Side-chain changes in a minibinder for a CUE domain-containing protein

The target, a CUE domain-containing protein from Micromonosporaceae: MNRSVTDDAEAESQVPDAEDGALIEILSVLRQHFPEVDDATVVEHVNDIHKRYAAAPVRDFVPLLVEREARATLTRLTGETVPAPDQRAE

The starting design, a 64-residue minibinder with three helices: SDEEIRMIYRIIRRKAPNEERRKELRKSFYAFRRQLKESGLLSPKEIRELVSKIESVMKKVFSN

Here is the predicted structure of the unmutated complex.
């Protein structure tokens, strides 16, 4: 007896992987910039933010939004423990 | 800032290596702008800043 279930579960099996590759690059960059933050914490923030864009129809620039928001979050976390006047943004 | 611009450059070069793909990415970028405005996730100022950065990099890459 064959199970012939023709279901359209492709909604779950995402198309690839270039987006996932970009997220890996984002994690690498953020870990370098925020070495004082636990790796697991960085991963959780990036994944949580990325999920917020799950329904976005245009995907090409989603990694850019994720990096921008994750960086702002981590800056706020570390800025609270680091003296604000010692910034080299000039 | 610098890291954001580097990421934009990487995306554009990866997605638009030739003239046909450049036209496709411009269309996608226009749709992305609309998506940002409709989402309400970024302020109008943040949208202008981000859009301006992407346009600047596209102009540089596409004009060689």
């Amino acid at each position: 007896m064959n199970r012939s279930v023709t279901d359209d579960a492709e909604a779950e099996s995402q198309v690839p992987d270039a987006e996932d590759g970009a997220l890996i690059e984002i994690l690498s960059v953020l870990r370098q910039h925020f070495p004082e933050v636990d790796d697991a914490t960085v991963v959780e923030h990036v994944n949580d933010i990325h999920k917020r864009y799950a329904a976005a129809p245009v995907r090409d620039f989603v990694p850019l939004l994720v990096e921008r928001e994750a960086r702002a979050t981590l800056t706020r976390l570390t800025g609270e423990t680091v003296p604000a006047p010692d910034q080299r943004a000039e | 800032s610098d890291e954001e611009i580097r990421m934009i450059y990487r995306i554009i070069r990866r997605k638009a290596p030739n003239e046909e793909r450049r036209k496709e990415l411009r269309k996608s970028f226009y749709a992305f702008r609309r998506q940002l405005k409709e989402s309400g996730l970024l302020s109008p100022k943040e949208i202008r800043e981000l859009v301006s950065k992407i346009e600047s990099v596209m102009k540089k890459v596409f004009s060689n």

The site centers on the target's Val58, Asp60 and Phe61, in a loop, and the following helix, which carries Pro63, Leu64, Leu65, Glu67, Arg68 and Arg71. Helical residues from Ala18 to His33 line one side. All structures and binding changes here are computational predictions, not observations. Each trial alters the binder and is compared with the current lead, initially the starting design.

Problem 1. What is the likely effect of Phe32Tyr with Leu41Gln?

Solution. Likely a large loss in binding. In the binder's second helix, Phe32 rests against the target's Phe61 and Leu65. Tyrosine keeps these partners, reaches Val58 and hydrogen bonds to the Phe61 backbone. In the binder's loop, Gln41 stays beside the target's Tyr53 and adds Glu69. Polar groups in greasy surroundings may cost more than the new contacts repay, but either change could be responsible.

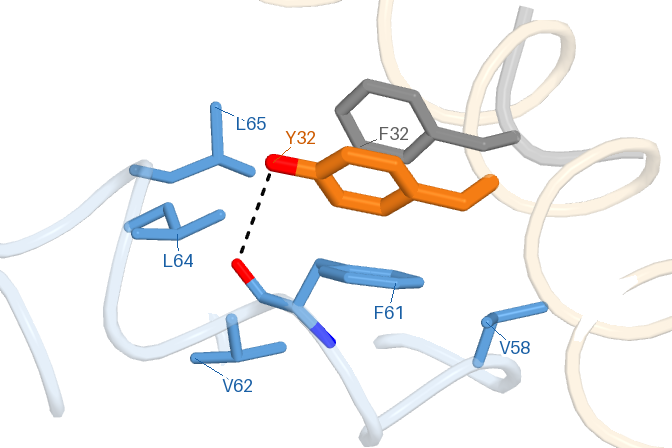
Phe32Tyr near the target's Val58, Phe61 and Leu65, with the old side chain gray, the new one orange and target residues blue. Throughout, dashed lines are the polar contacts of just the one model drawn; the discussion ignores those that don't recur across predictions.

Problem 2. Does Arg14Ala strengthen the binder's hold on the target?

Solution. No, predicted binding stays roughly where it was. Arg14, in the first helix, forms a salt bridge with the target's Glu25, which alanine cannot reach. The bridge seems to add little, as is common for charge pairs exposed to water. The current lead stays.

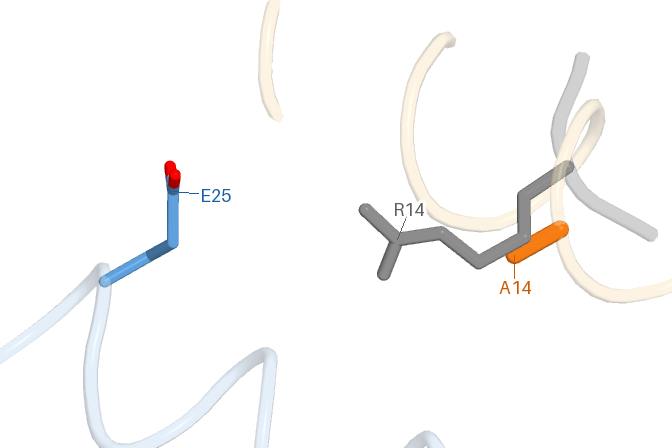
Arg14Ala beside the target's Glu25.

Problem 3. Identify the impact of Ser28Glu with Leu36Ile on binding strength.

Solution. Predicted binding strength decreases. Both positions lie in the second helix. Ser28 hydrogen bonds to the target's Asp60, whereas glutamate sets one negative charge beside another. Ile36 retains leucine's contact with the target's Leu65. Repulsion is the likelier cause, though neither change is tested alone.

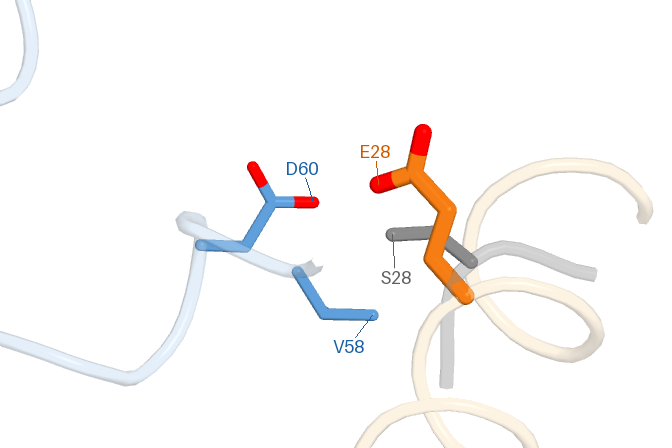
Ser28Glu with the target's Val58 and Asp60.

Problem 4. Should I prioritize Ala31Pro when choosing which binders to make?

Solution. No, deprioritize it; predicted binding falls. Alanine and proline alike only graze the target's Val58, so that contact explains little. Proline lacks the backbone NH that a helix needs for hydrogen bonding, and it probably strains the second helix right beside the binder's Phe32.

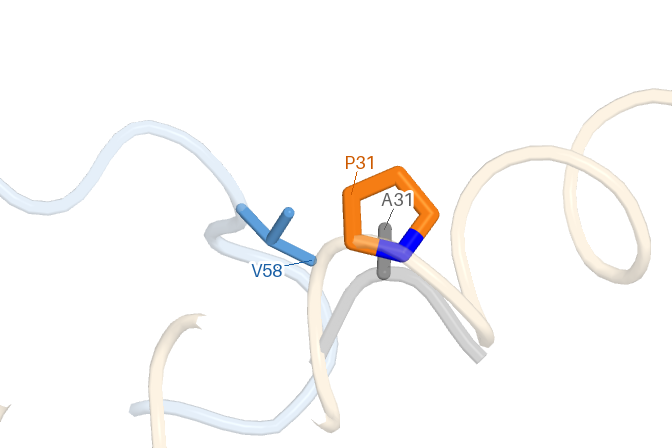
Ala31Pro next to the target's Val58.

Problem 5. Tell me whether Ile11Leu leaves binding better or worse than in the current lead.

Solution. Better, by prediction. Both side chains extend from the first helix to the target's Phe61 and Leu64. Elsewhere, the binder's Glu3 gains a salt bridge to the target's Arg71, while other contacts come and go. No clear cause emerges, but leucine branches farther from the backbone and may suit both the helix and this hydrophobic surface better. This design becomes the current lead.

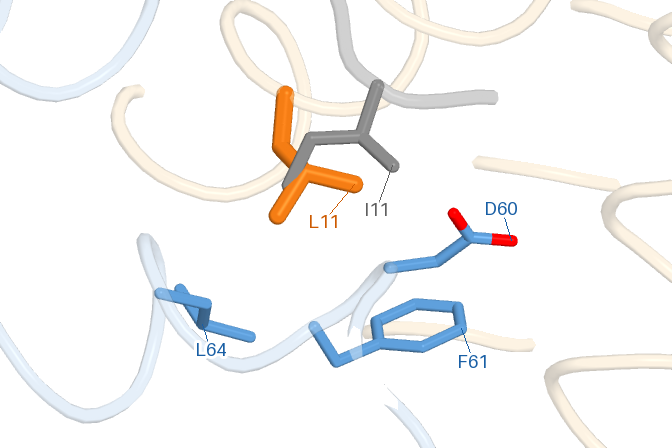
Ile11Leu among the target's Asp60, Phe61 and Leu64.

Problem 6. How is binding affected by Met7Phe, Glu24Arg, Phe29Leu and Leu42Met together?

Solution. Positively, in the model. In the first helix, Met7 touches the target's Leu64 and Glu67, while phenylalanine lies against Ile26, Pro63 and Leu64, a nonpolar group well suited to a ring. In the second helix, Arg24 brushes the target's Asp60, which Glu24 did not, and Leu29 preserves the contact with Phe61. In the loop, Met42 gives up a faint touch on the target's Arg68. Phe7 is a plausible contributor, but credit cannot be divided. All four changes enter the current lead.

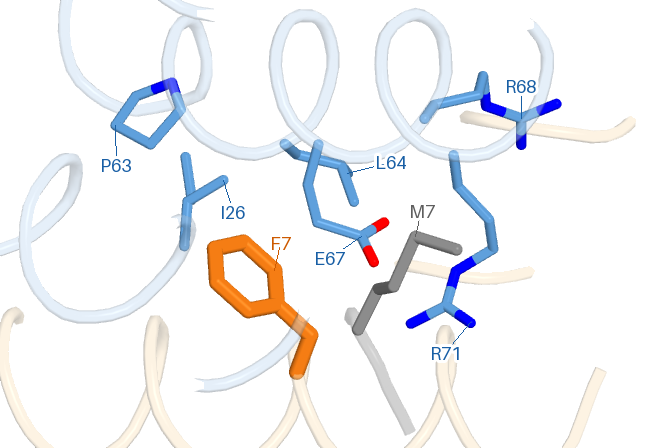
Met7Phe with the target's Ile26, Pro63, Leu64 and Glu67.

Problem 7. What is the likely effect of Glu3Ala?

Solution. Likely no real change in binding. Near the start of the first helix, Glu3 leans on the target's His33 and hydrogen bonds to it. Alanine only skims His33 and Arg71. This peripheral bond appears dispensable, and the current lead is unchanged.

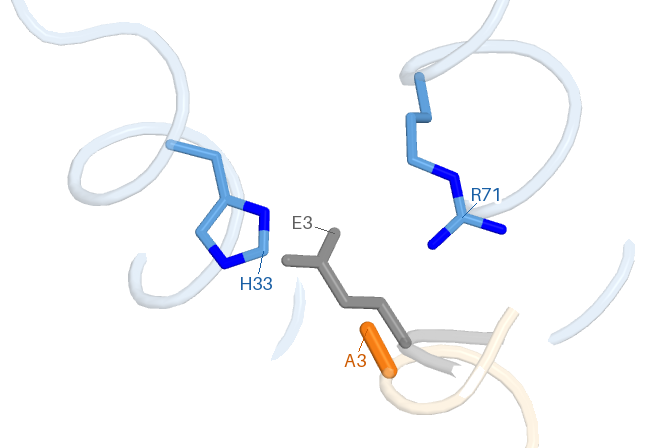
Glu3Ala near the target's His33 and Arg71.

Problem 8. Does Phe7Tyr with Arg21Asn strengthen the binder's hold?

Solution. No, modelled binding gets weaker. Tyr7 keeps the ring's contacts with the target's Ile26, Pro63 and Leu64 and adds Glu67. Position 21, in the second helix, stays clear of the target either way. The hydroxyl may be poorly accommodated among nonpolar neighbors, or asparagine, a weak helix former, may unsettle the binder.

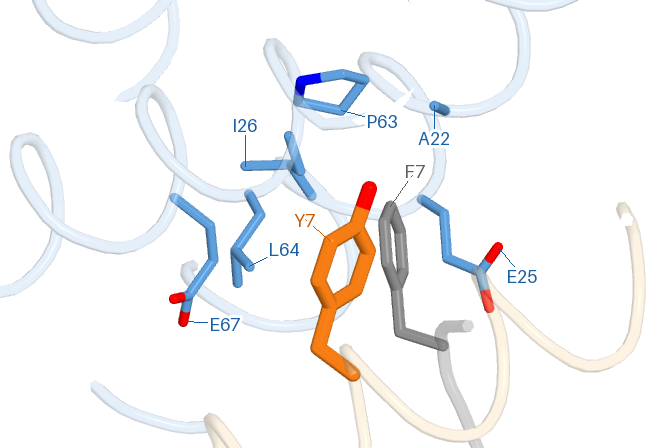
Phe7Tyr with the target's Ile26, Pro63, Leu64 and Glu67.

Problem 9. Identify the impact of Glu4Ser, Lys15Phe, Arg21Trp and Lys53Arg on binding strength.

Solution. Computed binding strength decreases sharply. In the first helix, Glu4 lies against the target's Leu64 and forms a salt bridge with Arg68, despite being near the negative Glu67. Serine loses this and merely grazes Glu67 and Arg71. Farther along that helix, Phe15 touches the target's Ala18 and Asp60 but lacks lysine's salt bridge to Asp60. Trp21 stays off the target, as does Arg53 in the third helix, where lysine sat near the like-charged Arg68. Losing the Glu4 pairing may matter, but the cause is not isolated.

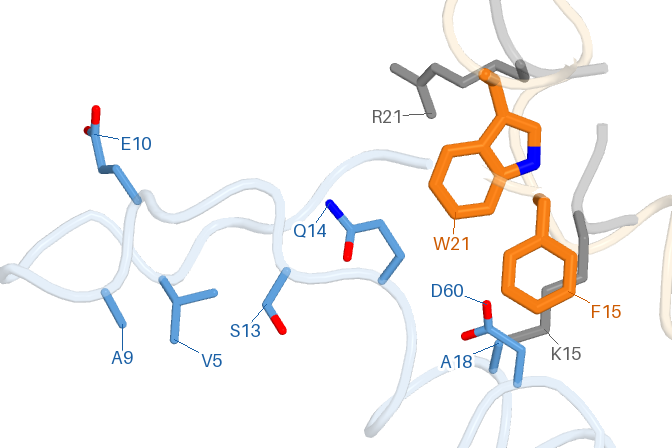
Lys15Phe and Arg21Trp, with target residues including Ser13, Ala18 and Asp60.

Problem 10. Should I prioritize Glu4Lys, Arg10Met, Leu11Ile and Lys53Gln as a set?

Solution. No, deprioritize it; expected binding falls steeply. Lys4 turns attraction to the target's Arg68 into repulsion. Met10, in the first helix, still touches the target's Glu25 but cannot form arginine's salt bridge. Ile11 undoes an earlier gain and here contacts Leu64 instead of Phe61. Gln53 removes a positive charge near Arg68, and the binder's Glu46 now pairs with that arginine, but these benefits seem outweighed by some mix of the other changes.

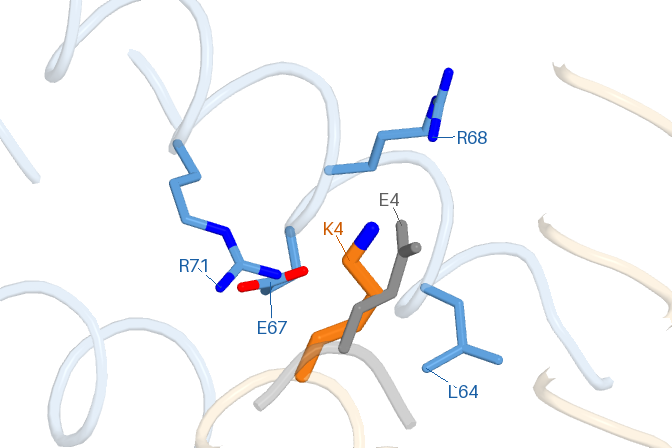
Glu4Lys near the target's Leu64, Glu67, Arg68 and Arg71.

Problem 11. Tell me whether Phe32Tyr alone leaves binding better or worse than in the current lead.

Solution. Much worse, as modelled. Both rings touch the target's Val58, Phe61 and Leu65, and this time the hydroxyl forms no hydrogen bond to the target. It probably crowds a snug hydrophobic spot or is costly to strip of water. Tyr32 could therefore explain the first trial too, where even a hydrogen bond did not rescue the design.

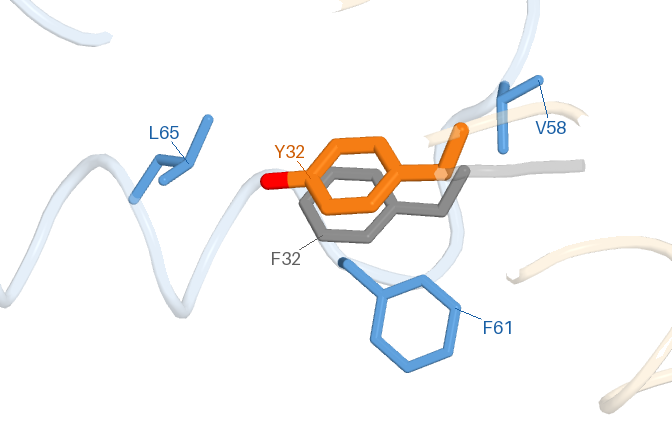
Phe32Tyr against the target's Val58, Phe61 and Leu65.

Problem 12. How is binding affected by Leu50His?

Solution. Negatively, according to the prediction. From the third helix, Leu50 covers the target's Leu64 and touches Arg68. Histidine keeps Leu64 but trades Arg68 for Leu65, and the binder's Glu4 slips off Leu64. A polar ring is probably a poorer cover for leucines than an aliphatic side chain.

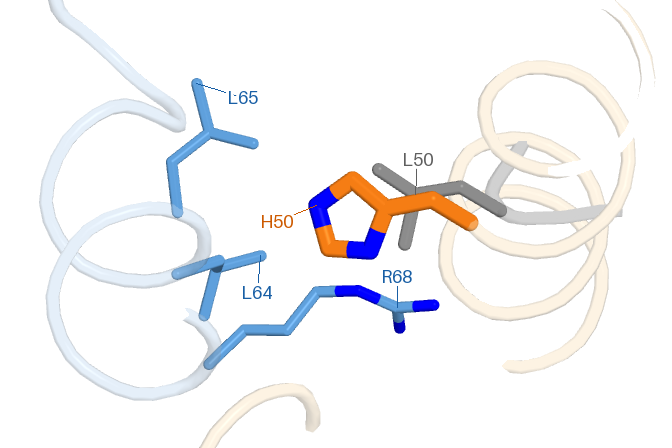
Leu50His with the target's Leu64, Leu65 and Arg68.

Problem 13. What is the likely effect of Glu3Asn with Phe32Val?

Solution. Likely a large loss in binding. Asn3 lets go of the target's His33. Val32 still meets the target's Val58 and Phe61 but falls short of Leu65. Since alanine was tolerated at position 3, suspicion falls on valine, which may leave a gap where the ring sat.

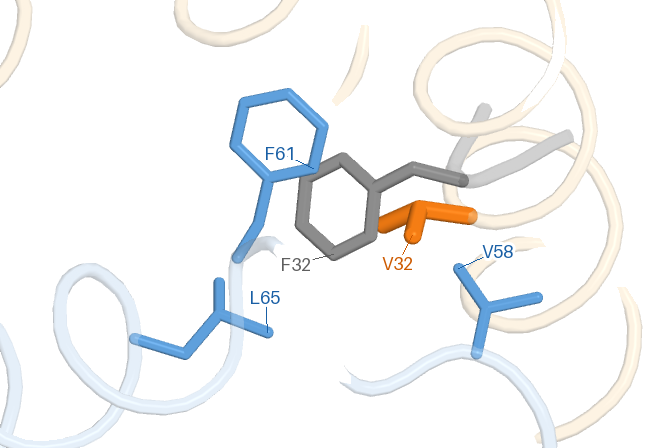
Phe32Val with the target's Val58, Phe61 and Leu65.

Problem 14. Does combining Glu4Arg, Phe7Tyr, Arg14Tyr and Leu25Val strengthen the binder's hold?

Solution. No, predicted binding gets far weaker, and the model cannot place the binder reliably, so the new contacts are unknown. In the current lead, Glu4 pairs with the target's Arg68, Phe7 sits by Ile26, Pro63 and Leu64, and Arg14 lightly touches the helix bearing Glu25. The binder's Leu25, in the second helix, meets Asp60 and Phe61. Reversed charge, added hydroxyls and a shorter side chain could each contribute.

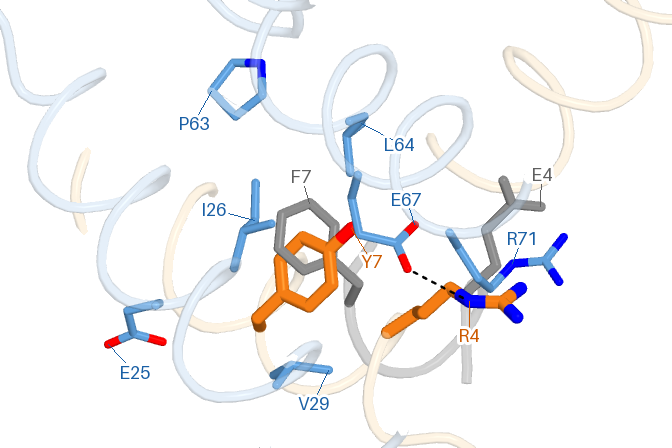
Phe7Tyr and Glu4Arg, with target residues including Ile26, Pro63, Leu64 and Glu67.

Problem 15. Identify the impact of Lys15Tyr on binding strength.

Solution. Predicted binding strength decreases. Tyrosine stays against the target's Asp60 and reaches Ala18, but the salt bridge to Asp60 disappears. As with Phe15 earlier, a bulky, rigid ring may fit this spot poorly. The trial cannot separate that effect from the loss of charge.

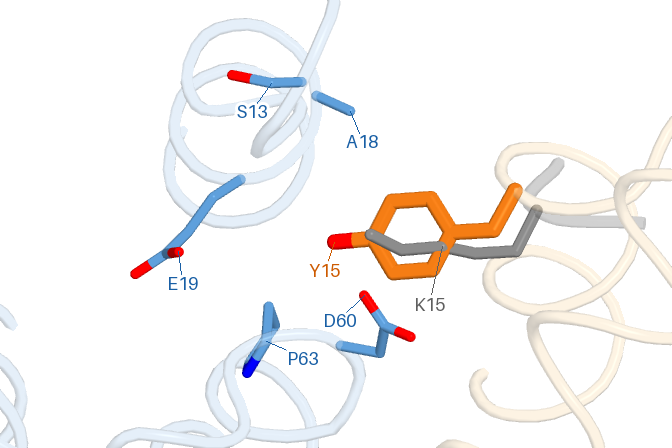
Lys15Tyr with the target's Ala18, Asp60 and Pro63.

Problem 16. Should I prioritize Lys15Leu with Arg24Ile?

Solution. Yes, prioritize it; predicted binding rises. Leu15 rests against the target's Asp60 without a salt bridge, and Ile24 loses arginine's faint contact with the same residue. Asp60 thus seems not to require a positive partner. Leucine may fit where the larger rings did not, but the contacts do not explain the gain, and either change could supply it. Both enter the current lead.

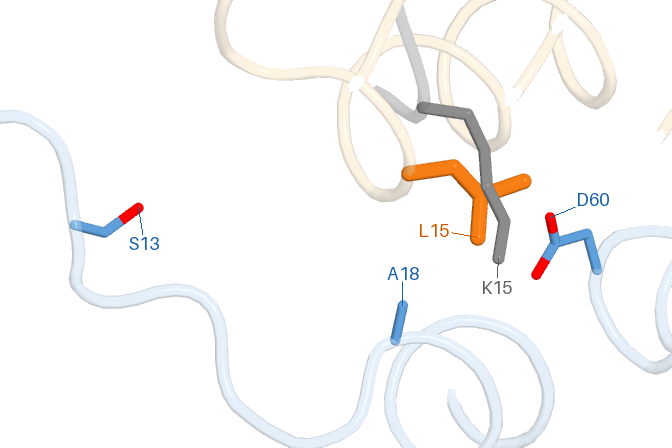
Lys15Leu near the target's Ser13, Ala18 and Asp60.

This design is the best overall, with a confidently modelled interface and far stronger predicted binding than the start. It carries Met7Phe, Ile11Leu, Lys15Leu, Glu24Ile, Phe29Leu and Leu42Met.

Its sequence: SDEEIRFIYRLIRRLAPNEERRKILRKSLYAFRRQLKESGLMSPKEIRELVSKIESVMKKVFSN

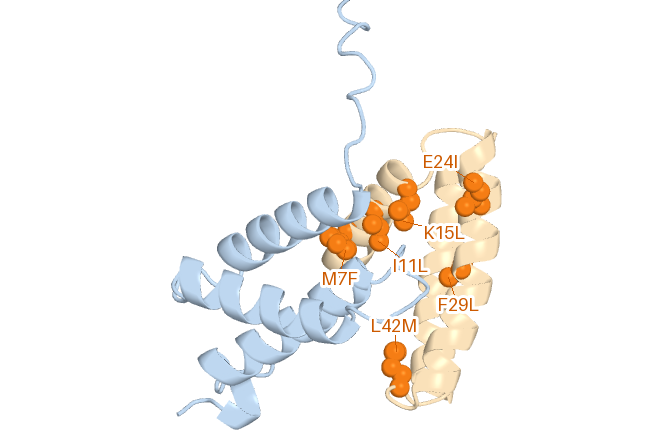
The final complex, with the target pale blue, the binder pale orange and side chains that differ from the start as orange spheres.

The predictions favor hydrophobic cover for the target's Phe61, Pro63, Leu64 and Leu65. On the binder, that means phenylalanine at 32 and leucine at 11 and 50, each supported by a single-change trial. Phe7, reaching toward the target's Ile26, and Leu15 belong to favored combinations. The binder's Ile8, Leu25, Leu29, Leu36 and Ile54 complete the nonpolar face.

Around it, the predictions favor keeping the binder's Glu4 opposite the target's Arg68 and a small hydrogen bond donor, Ser28, beside Asp60, though neither was tested alone. The binder's Gln35 bonds to the target's Val58 backbone and Arg10 pairs with Glu25, but their worth is unresolved. Binder positions 3 and 14 tolerate alanine.

The predictions disfavor tyrosine at binder position 32, histidine at 50, proline at 31 and an aromatic ring at 15. With less certainty, they also argue against valine at 32, tyrosine at 7, a positive charge at 4 and a negative charge at 28.